# Shaping a minibinder against isopentenyl-diphosphate Delta-isomerase

The starting design is a 64-residue minibinder that lays its second strand alongside a strand of isopentenyl-diphosphate Delta-isomerase and rests its second helix against a neighboring target helix. Every structure and outcome here is a computed prediction, with no laboratory measurement behind it.

Target sequence: MKKKSDLLILVDEKDNILGYETKEKCHEGSGLLHRAFSIFIFNDKDELFIQKRSKAKLLWPRYWSNTCCSHPRIGESYIHGANRRLVEECGFETELKYLSKFHYSADYYSHGSENEICTIFSGKYNGDVQINPLEMEDFKWINLGVLHDQVKSSPGIFTPWFKLELNILNNL

Starting binder sequence: MSKLEKLLEELKELVEKNPDIKIKVSIDGDERSIRLHFDAGIDDSAALSMYEVAAKIFKEMKKQ

The two are predicted to dock like this:
């Protein structure tokens, strides 16, 4: 069996666990439906922490996206995996609150796809950030109004799930 | 026509007007899901309305 960190949790459309599969296999072709999470961190100025994905990412390299997104491991809940990855990617902990859950899929050319039930969390944080440069190559705190304007004028530099998620949050 | 049905019709029209954007929309029994399919090199500005309509559809589906 592959390392637990290499296995994703497969689900049906009602989020019932069906099994486990490698990250590579889950993202091949049209993608196997698996669990994921997205994190949105705001500061006291209500600015959003956004990341520029590392050039080493196979899917959507160098695109701007939400604070952090990844996958729970075998035996992790959504929130448990989200807490772990926030520390691993951004270097801090904060209380995460559930906002929403949705199903989406998207293809990245012929390189692979995402097909996910994604749980969205938010949190607040005002301290120092220690980014992991293997995961993201840049970050910034951005005013949401400015972000919406940039998405409107330059949509092609942002990941598709981030653009969808911004609309989901705006309709909560 | 229900609010959900109006939103689904709006999404269908957006898809028809933008054949270069590959969108797969499926409704499975009592579970409704929306799958958005984009090639990364396509001008995404046409997709912005689709994201907005999709988010409204997700909101309406949660009322169930």

On the binder's strand, L36 pairs backbones with target S105, and H37 hydrogen-bonds to target D107. On its helix, Y51, A55 and F58 meet the target's K163 to I168 stretch. Each step edits the current lead, the best binder so far.

## The strand and the helix

Binder F38, on the second strand, only grazes target D107 and P160. What does F38I do?

Predicted binding is reduced, and the starting design stays. The variant cannot be placed reliably, a result that such faint contacts do not explain.

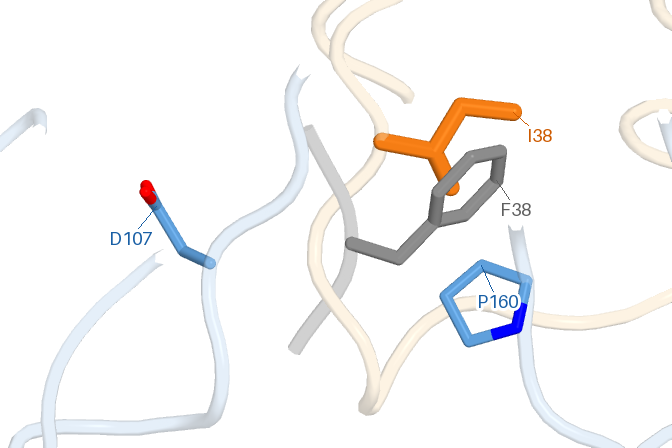
F38I near target D107 and P160, with the old side chain gray, the new one orange and target residues blue. Each close-up shows one of several predicted models, with close polar atoms joined by dashes; a bond that most other predictions lack is treated as absent in the text.

On the binder's helix, F58 lies against target F102, L164 and I168. How does F58L compare?

It ranks higher and becomes the current lead. L58 keeps only the contact with target I168, so the gain is not from added packing there; perhaps a smaller hydrophobic side chain lets the helix settle better.

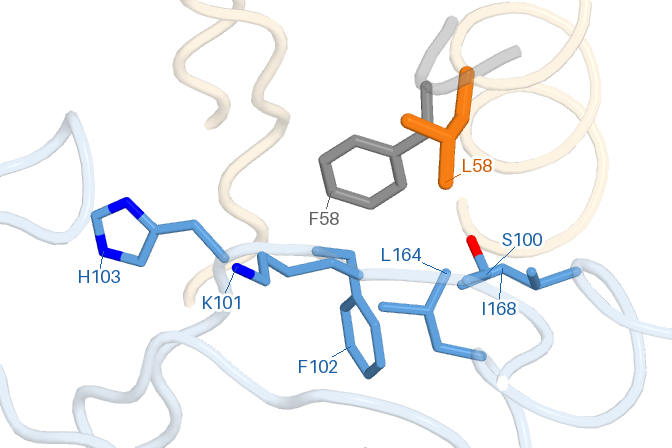
F58L with target F102, L164 and I168.

Binder loop residue D30 brushes target K14, while helix residue L48 sits against target V151, K152 and P155. What follows from D30A with L48V?

Predicted affinity decreases, and neither edit is kept. No dependable pose emerges. Valine may be too short to reach leucine's partners, though D30A could contribute.

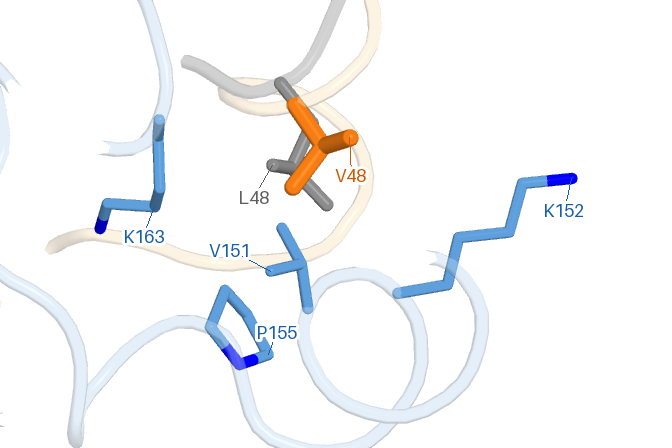
L48V with target V151, K152 and P155.

What if L48D alone puts a carboxylate against that same target patch?

It is predicted to impair binding severely, so L48 stays. The binder's placement becomes uncertain. Despite nearby target lysines, trading nonpolar packing for a partly buried charge is probably costly.

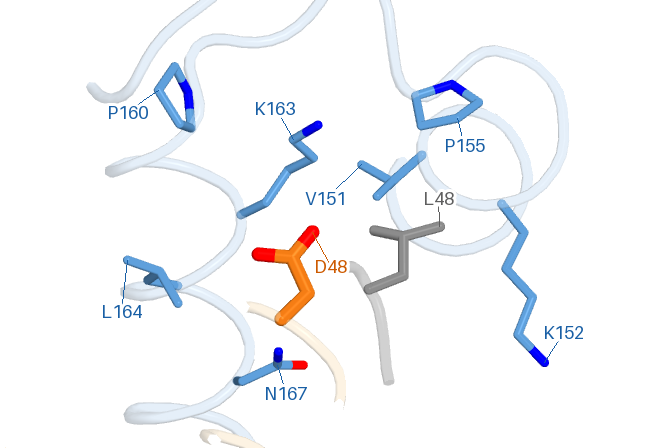
L48D amid target V151, K152, P155 and K163.

## Around the connecting loop

Binder A40, in the loop after the second strand, pairs backbones with target D107 and touches Y108 and Y109. Binder A55, on the helix, meets target N167 and I168. How do A40Y and A55Q fare?

The pair ranks far lower and is dropped, with no trustworthy pose. Tyrosine may crowd the closely paired backbones, but its effect cannot be separated from glutamine's.

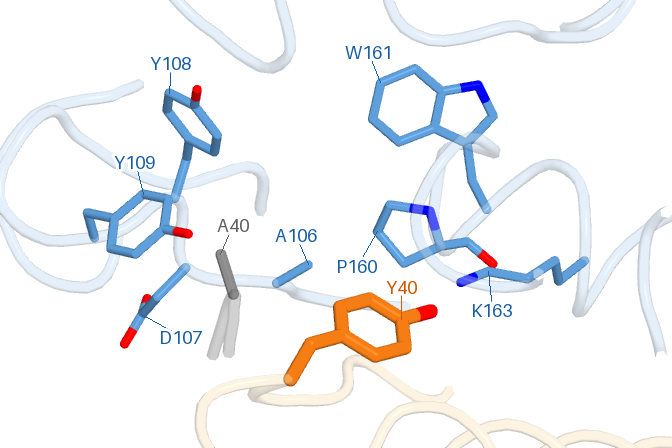
A40Y, laid onto the earlier design's pose, near target D107, Y108 and Y109.

Binder strand residue H37 hydrogen-bonds to target S105 and D107, and A40 still adjoins target Y108 and Y109. What about H37S with A40V?

Predicted binding is greatly reduced, and the current lead stands. The complex is unresolved. Serine might fall short of histidine's partners, branched valine might strain the loop, or both.

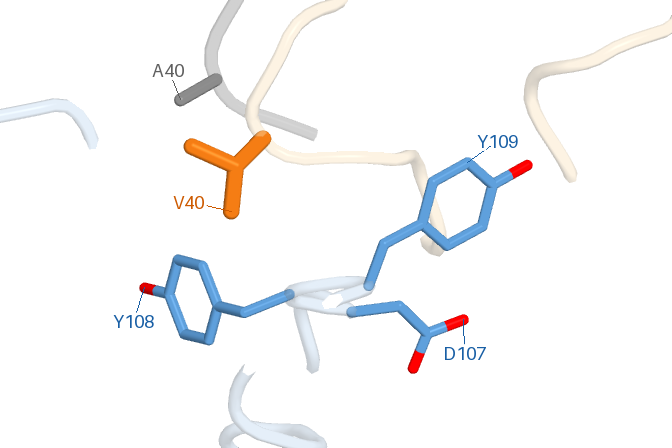
A40V beside target D107, Y108 and Y109.

In the current lead, L36 and F38 pair backbones with target S105 and D107, respectively. L36 also touches target L164, and F38 covers target A106 and P160. What do L36Y and F38G do together?

They are predicted to diminish binding sharply and are discarded. No clear binding mode remains. Glycine removes the ring and may loosen the strand, while tyrosine may be too bulky.

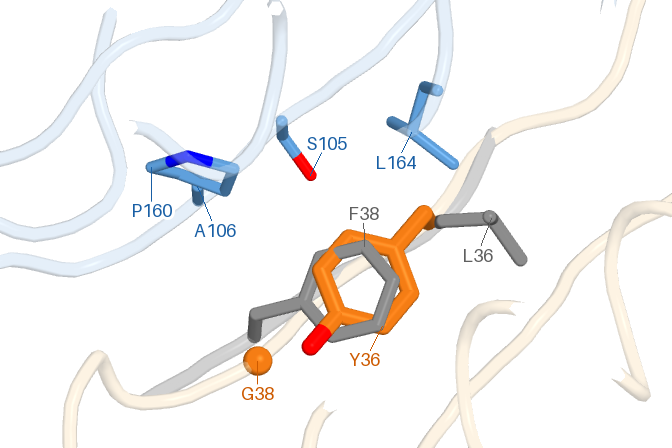
L36Y and F38G with target S105, A106, P160 and L164.

Binder loop residue G41 skims target Y109, and L48 retains its patch around target V151. Where do G41F and L48F leave the design?

It ranks far lower, so neither carries forward. With no reliable pose, the cause is conjecture: the loop may need glycine's flexibility, or a ring may fit poorly at 48.

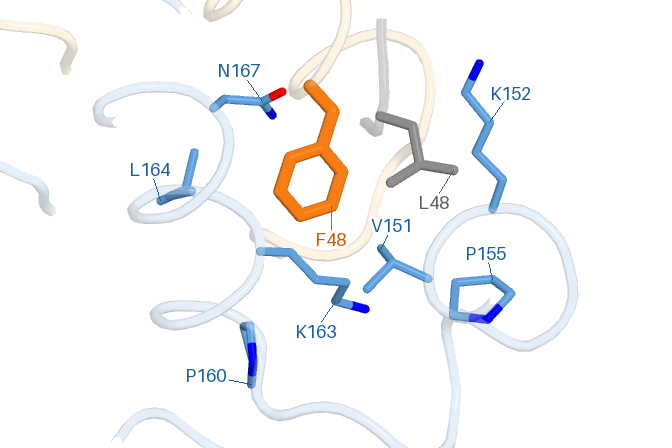
L48F among target V151, K152, P155 and K163.

Binder L36 meets target S105 and L164, while loop residue D39 hardly reaches target D107. What is the effect of L36I with D39P?

Predicted affinity increases, and both edits join the current lead. Each position keeps its contacts, although binder H37 and A40 lose packing against target D107 and Y108, respectively. The contacts do not explain the gain; isoleucine's preference for strands or proline's stiffening of the loop might.

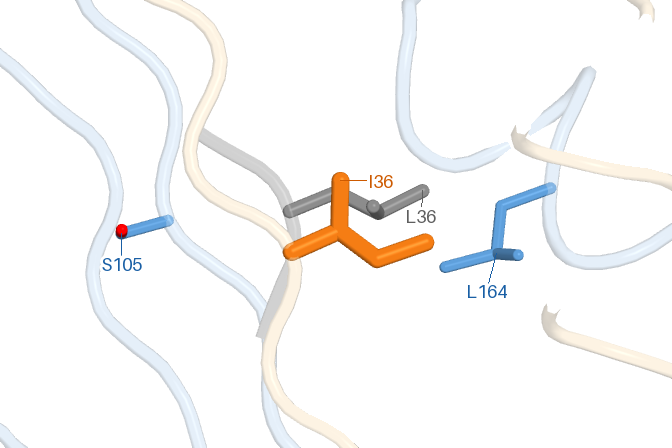
L36I with target S105 and L164.

## The helix face and the adjoining strand

Binder H37 still bonds to target S105 and D107, and helix residue Y51 leans on target K163 and L164. How does H37T with Y51L compare?

Predicted affinity decreases steeply, and both are set aside. The binder finds no convincing position, plausibly because it loses histidine's reach, tyrosine's broad surface, or both.

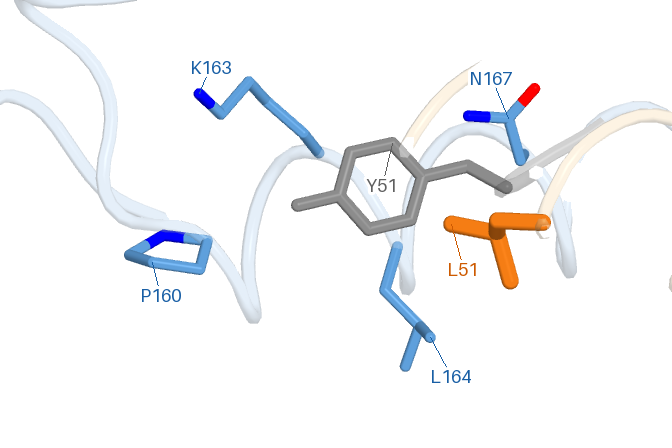
Y51L near target K163 and L164.

Binder E31, on the second strand, touches target K14, and L58 touches target I168. What comes of E31R with L58Q?

The variant ranks lower and is not kept. R31 still meets target K14, while Q58 trades its packing for a hydrogen bond to target S100. Some packing appears elsewhere, but binder D44 loses its salt bridge to target K163. That loss, like charges at 31 or polarity at 58 could be responsible.

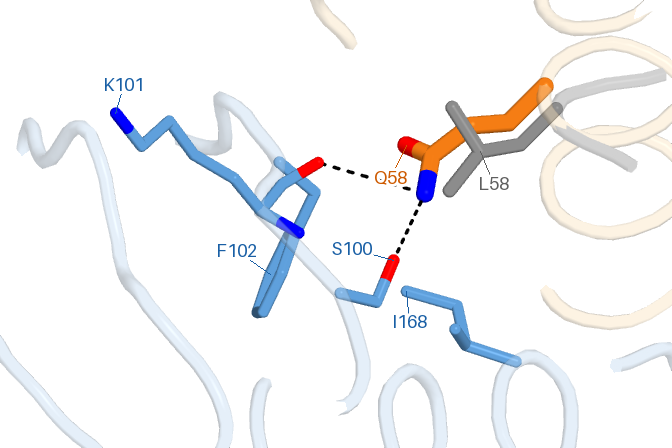
L58Q with target S100, F102 and I168.

Binder strand residue R35 rests on target H103 and hydrogen-bonds to S105, while binder A55 faces target N167 and I168. What happens with R35S and A55Y?

Together they are predicted to boost binding, and both carry forward. The pose shifts: S35 hydrogen-bonds to target H103, and Y55 lies against target N171 and bonds to its backbone. Binder D28 gains a salt bridge to target K14, while I36 leaves target L164 and the helix leaves target P155. The new polar contacts may outweigh those losses, though neither edit can take sole credit.

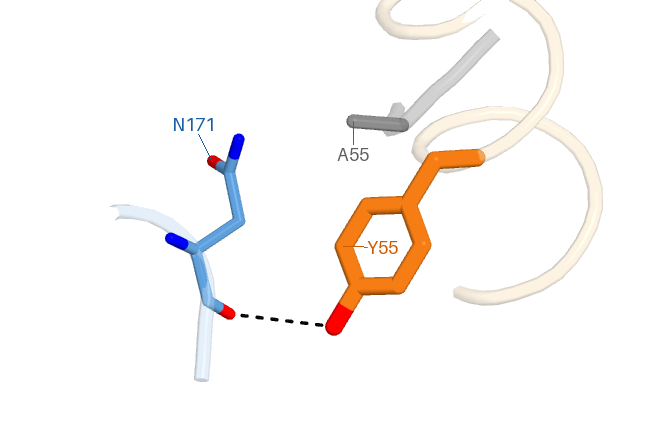
A55Y beside target N171, with the old binder laid onto the new pose.

## Along the paired strands

Binder E31 now just brushes target K14, while H37 bonds to target S105 and D107 and touches A106. How do E31H and H37Q fare?

Predicted binding is strongly reduced, leaving the current lead in place. H31 settles against target K14 and binder K59 bonds to target N171, but Q37 makes only glancing contact. Losing histidine's hydrogen bonds is the likeliest cause, though the edit is not isolated.

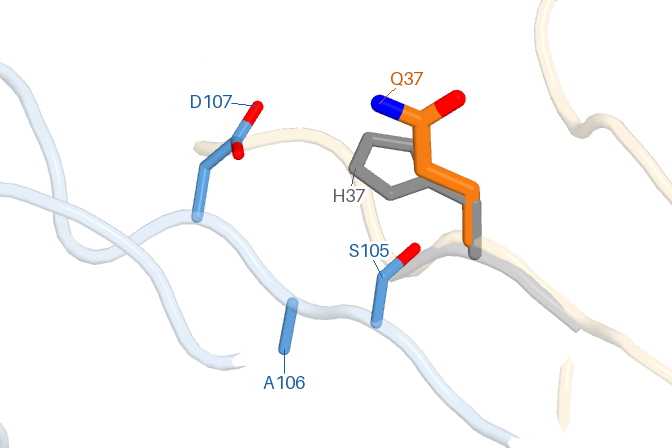
H37Q with target S105, A106 and D107.

Binder I36 now holds the target only through a backbone bond to S105. What does I36S do?

Predicted binding is improved, making this the current lead. S36 pairs backbones with both target H103 and S105. Binder Y51 and E52 gain contacts with target N167, although H37 loses its bond to target S105 and its packing on A106. A small side chain may let the strands pair further.

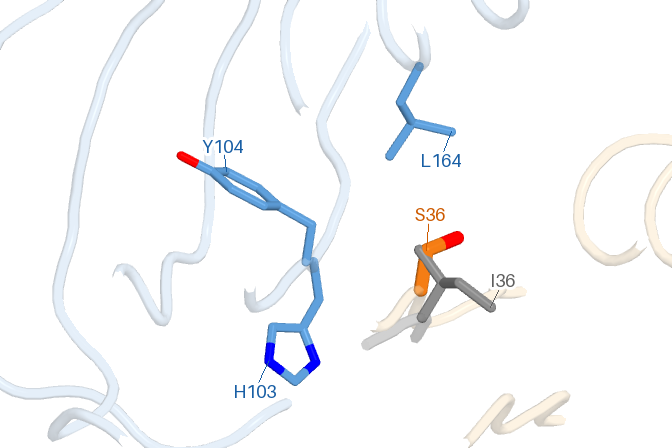
I36S near target H103, Y104 and L164.

Binder F38 pairs backbones with target S105 and D107 and nestles among A106, P160 and L164. Binder Y55 holds target N171. What about F38I with Y55A?

This combination ranks far lower and is dropped. In a shifted pose, I38 keeps the backbone bonds but loses target P160 and L164. A55 touches target N167 and N171 without a hydrogen bond. Binder I34 gains contacts, but salt bridges to target E13 and K14 disappear. Losing either ring could matter.

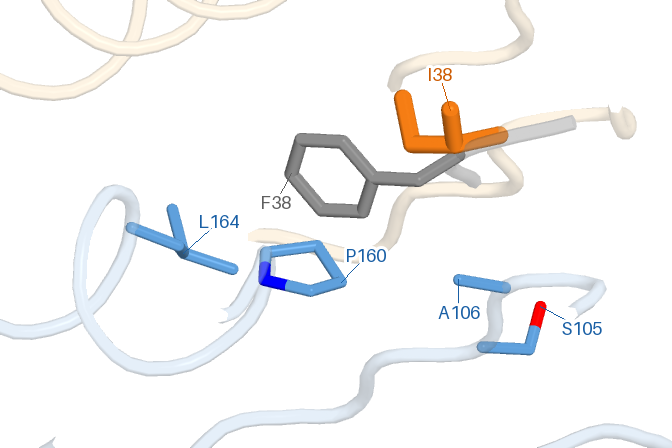
F38I with target S105, A106, P160 and L164.

With binder F38 making those same contacts and Y55 retained, what does F38I do alone?

It is predicted to impair binding greatly, so F38 stays. No reliable pose is found. Isoleucine probably cannot span the nonpolar surface that the ring covers, and this edit alone suffices for a large loss.

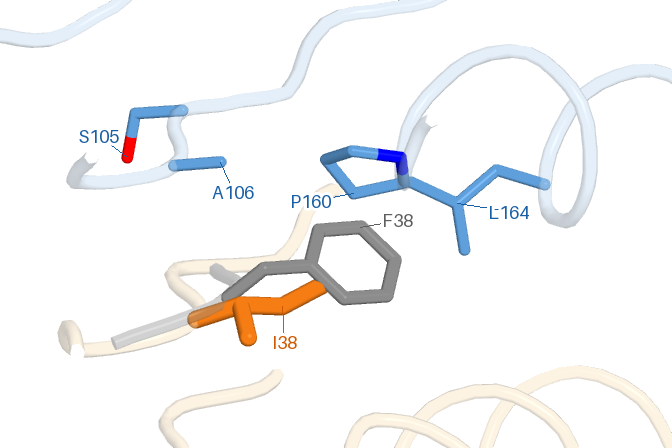
F38I alone, beside target A106, P160 and L164.

## The interface as a whole

The best design carries R35S, L36S, D39P, A55Y and F58L relative to the start. It ranks far higher than the starting design, and its interface is predicted with confidence.

Final binder sequence: MSKLEKLLEELKELVEKNPDIKIKVSIDGDERSISSHFPAGIDDSAALSMYEVAYKILKEMKKQ

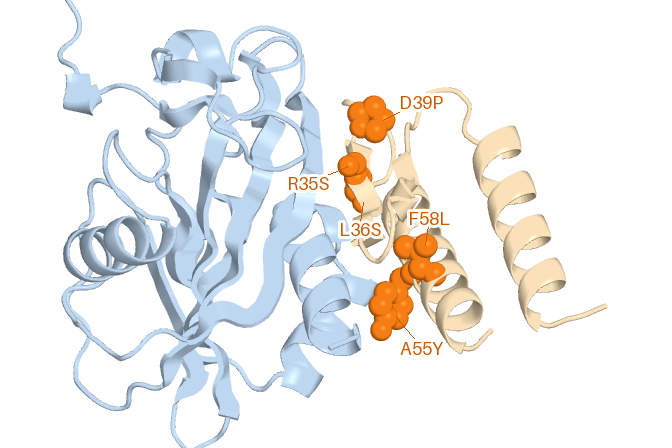
The whole final complex, with the target pale blue, the binder pale orange and side chains that differ from the start as orange spheres.

The predictions favor a binder strand paired with target H103, S105 and D107. Single edits support a small serine at binder position 36 and phenylalanine at 38, whose ring covers target A106, P160 and L164. Histidine at 37 also appears preferred, although it is only ever replaced alongside another edit.

On the binder's helix, the predictions favor leucine at 48, beside target K163 and L164, and leucine over phenylalanine at 58. Paired edits give less direct support to tyrosines at 51 and 55, which line the target helix from L164 to N171. Around this core, binder K24, D28 and D44 supply opposite charges to target E13, K14 and K163, respectively.

The predictions most clearly disfavor isoleucine at binder position 38 and a negative charge at 48. More tentatively, they argue against larger side chains at loop positions 40 and 41 and a polar one at 58.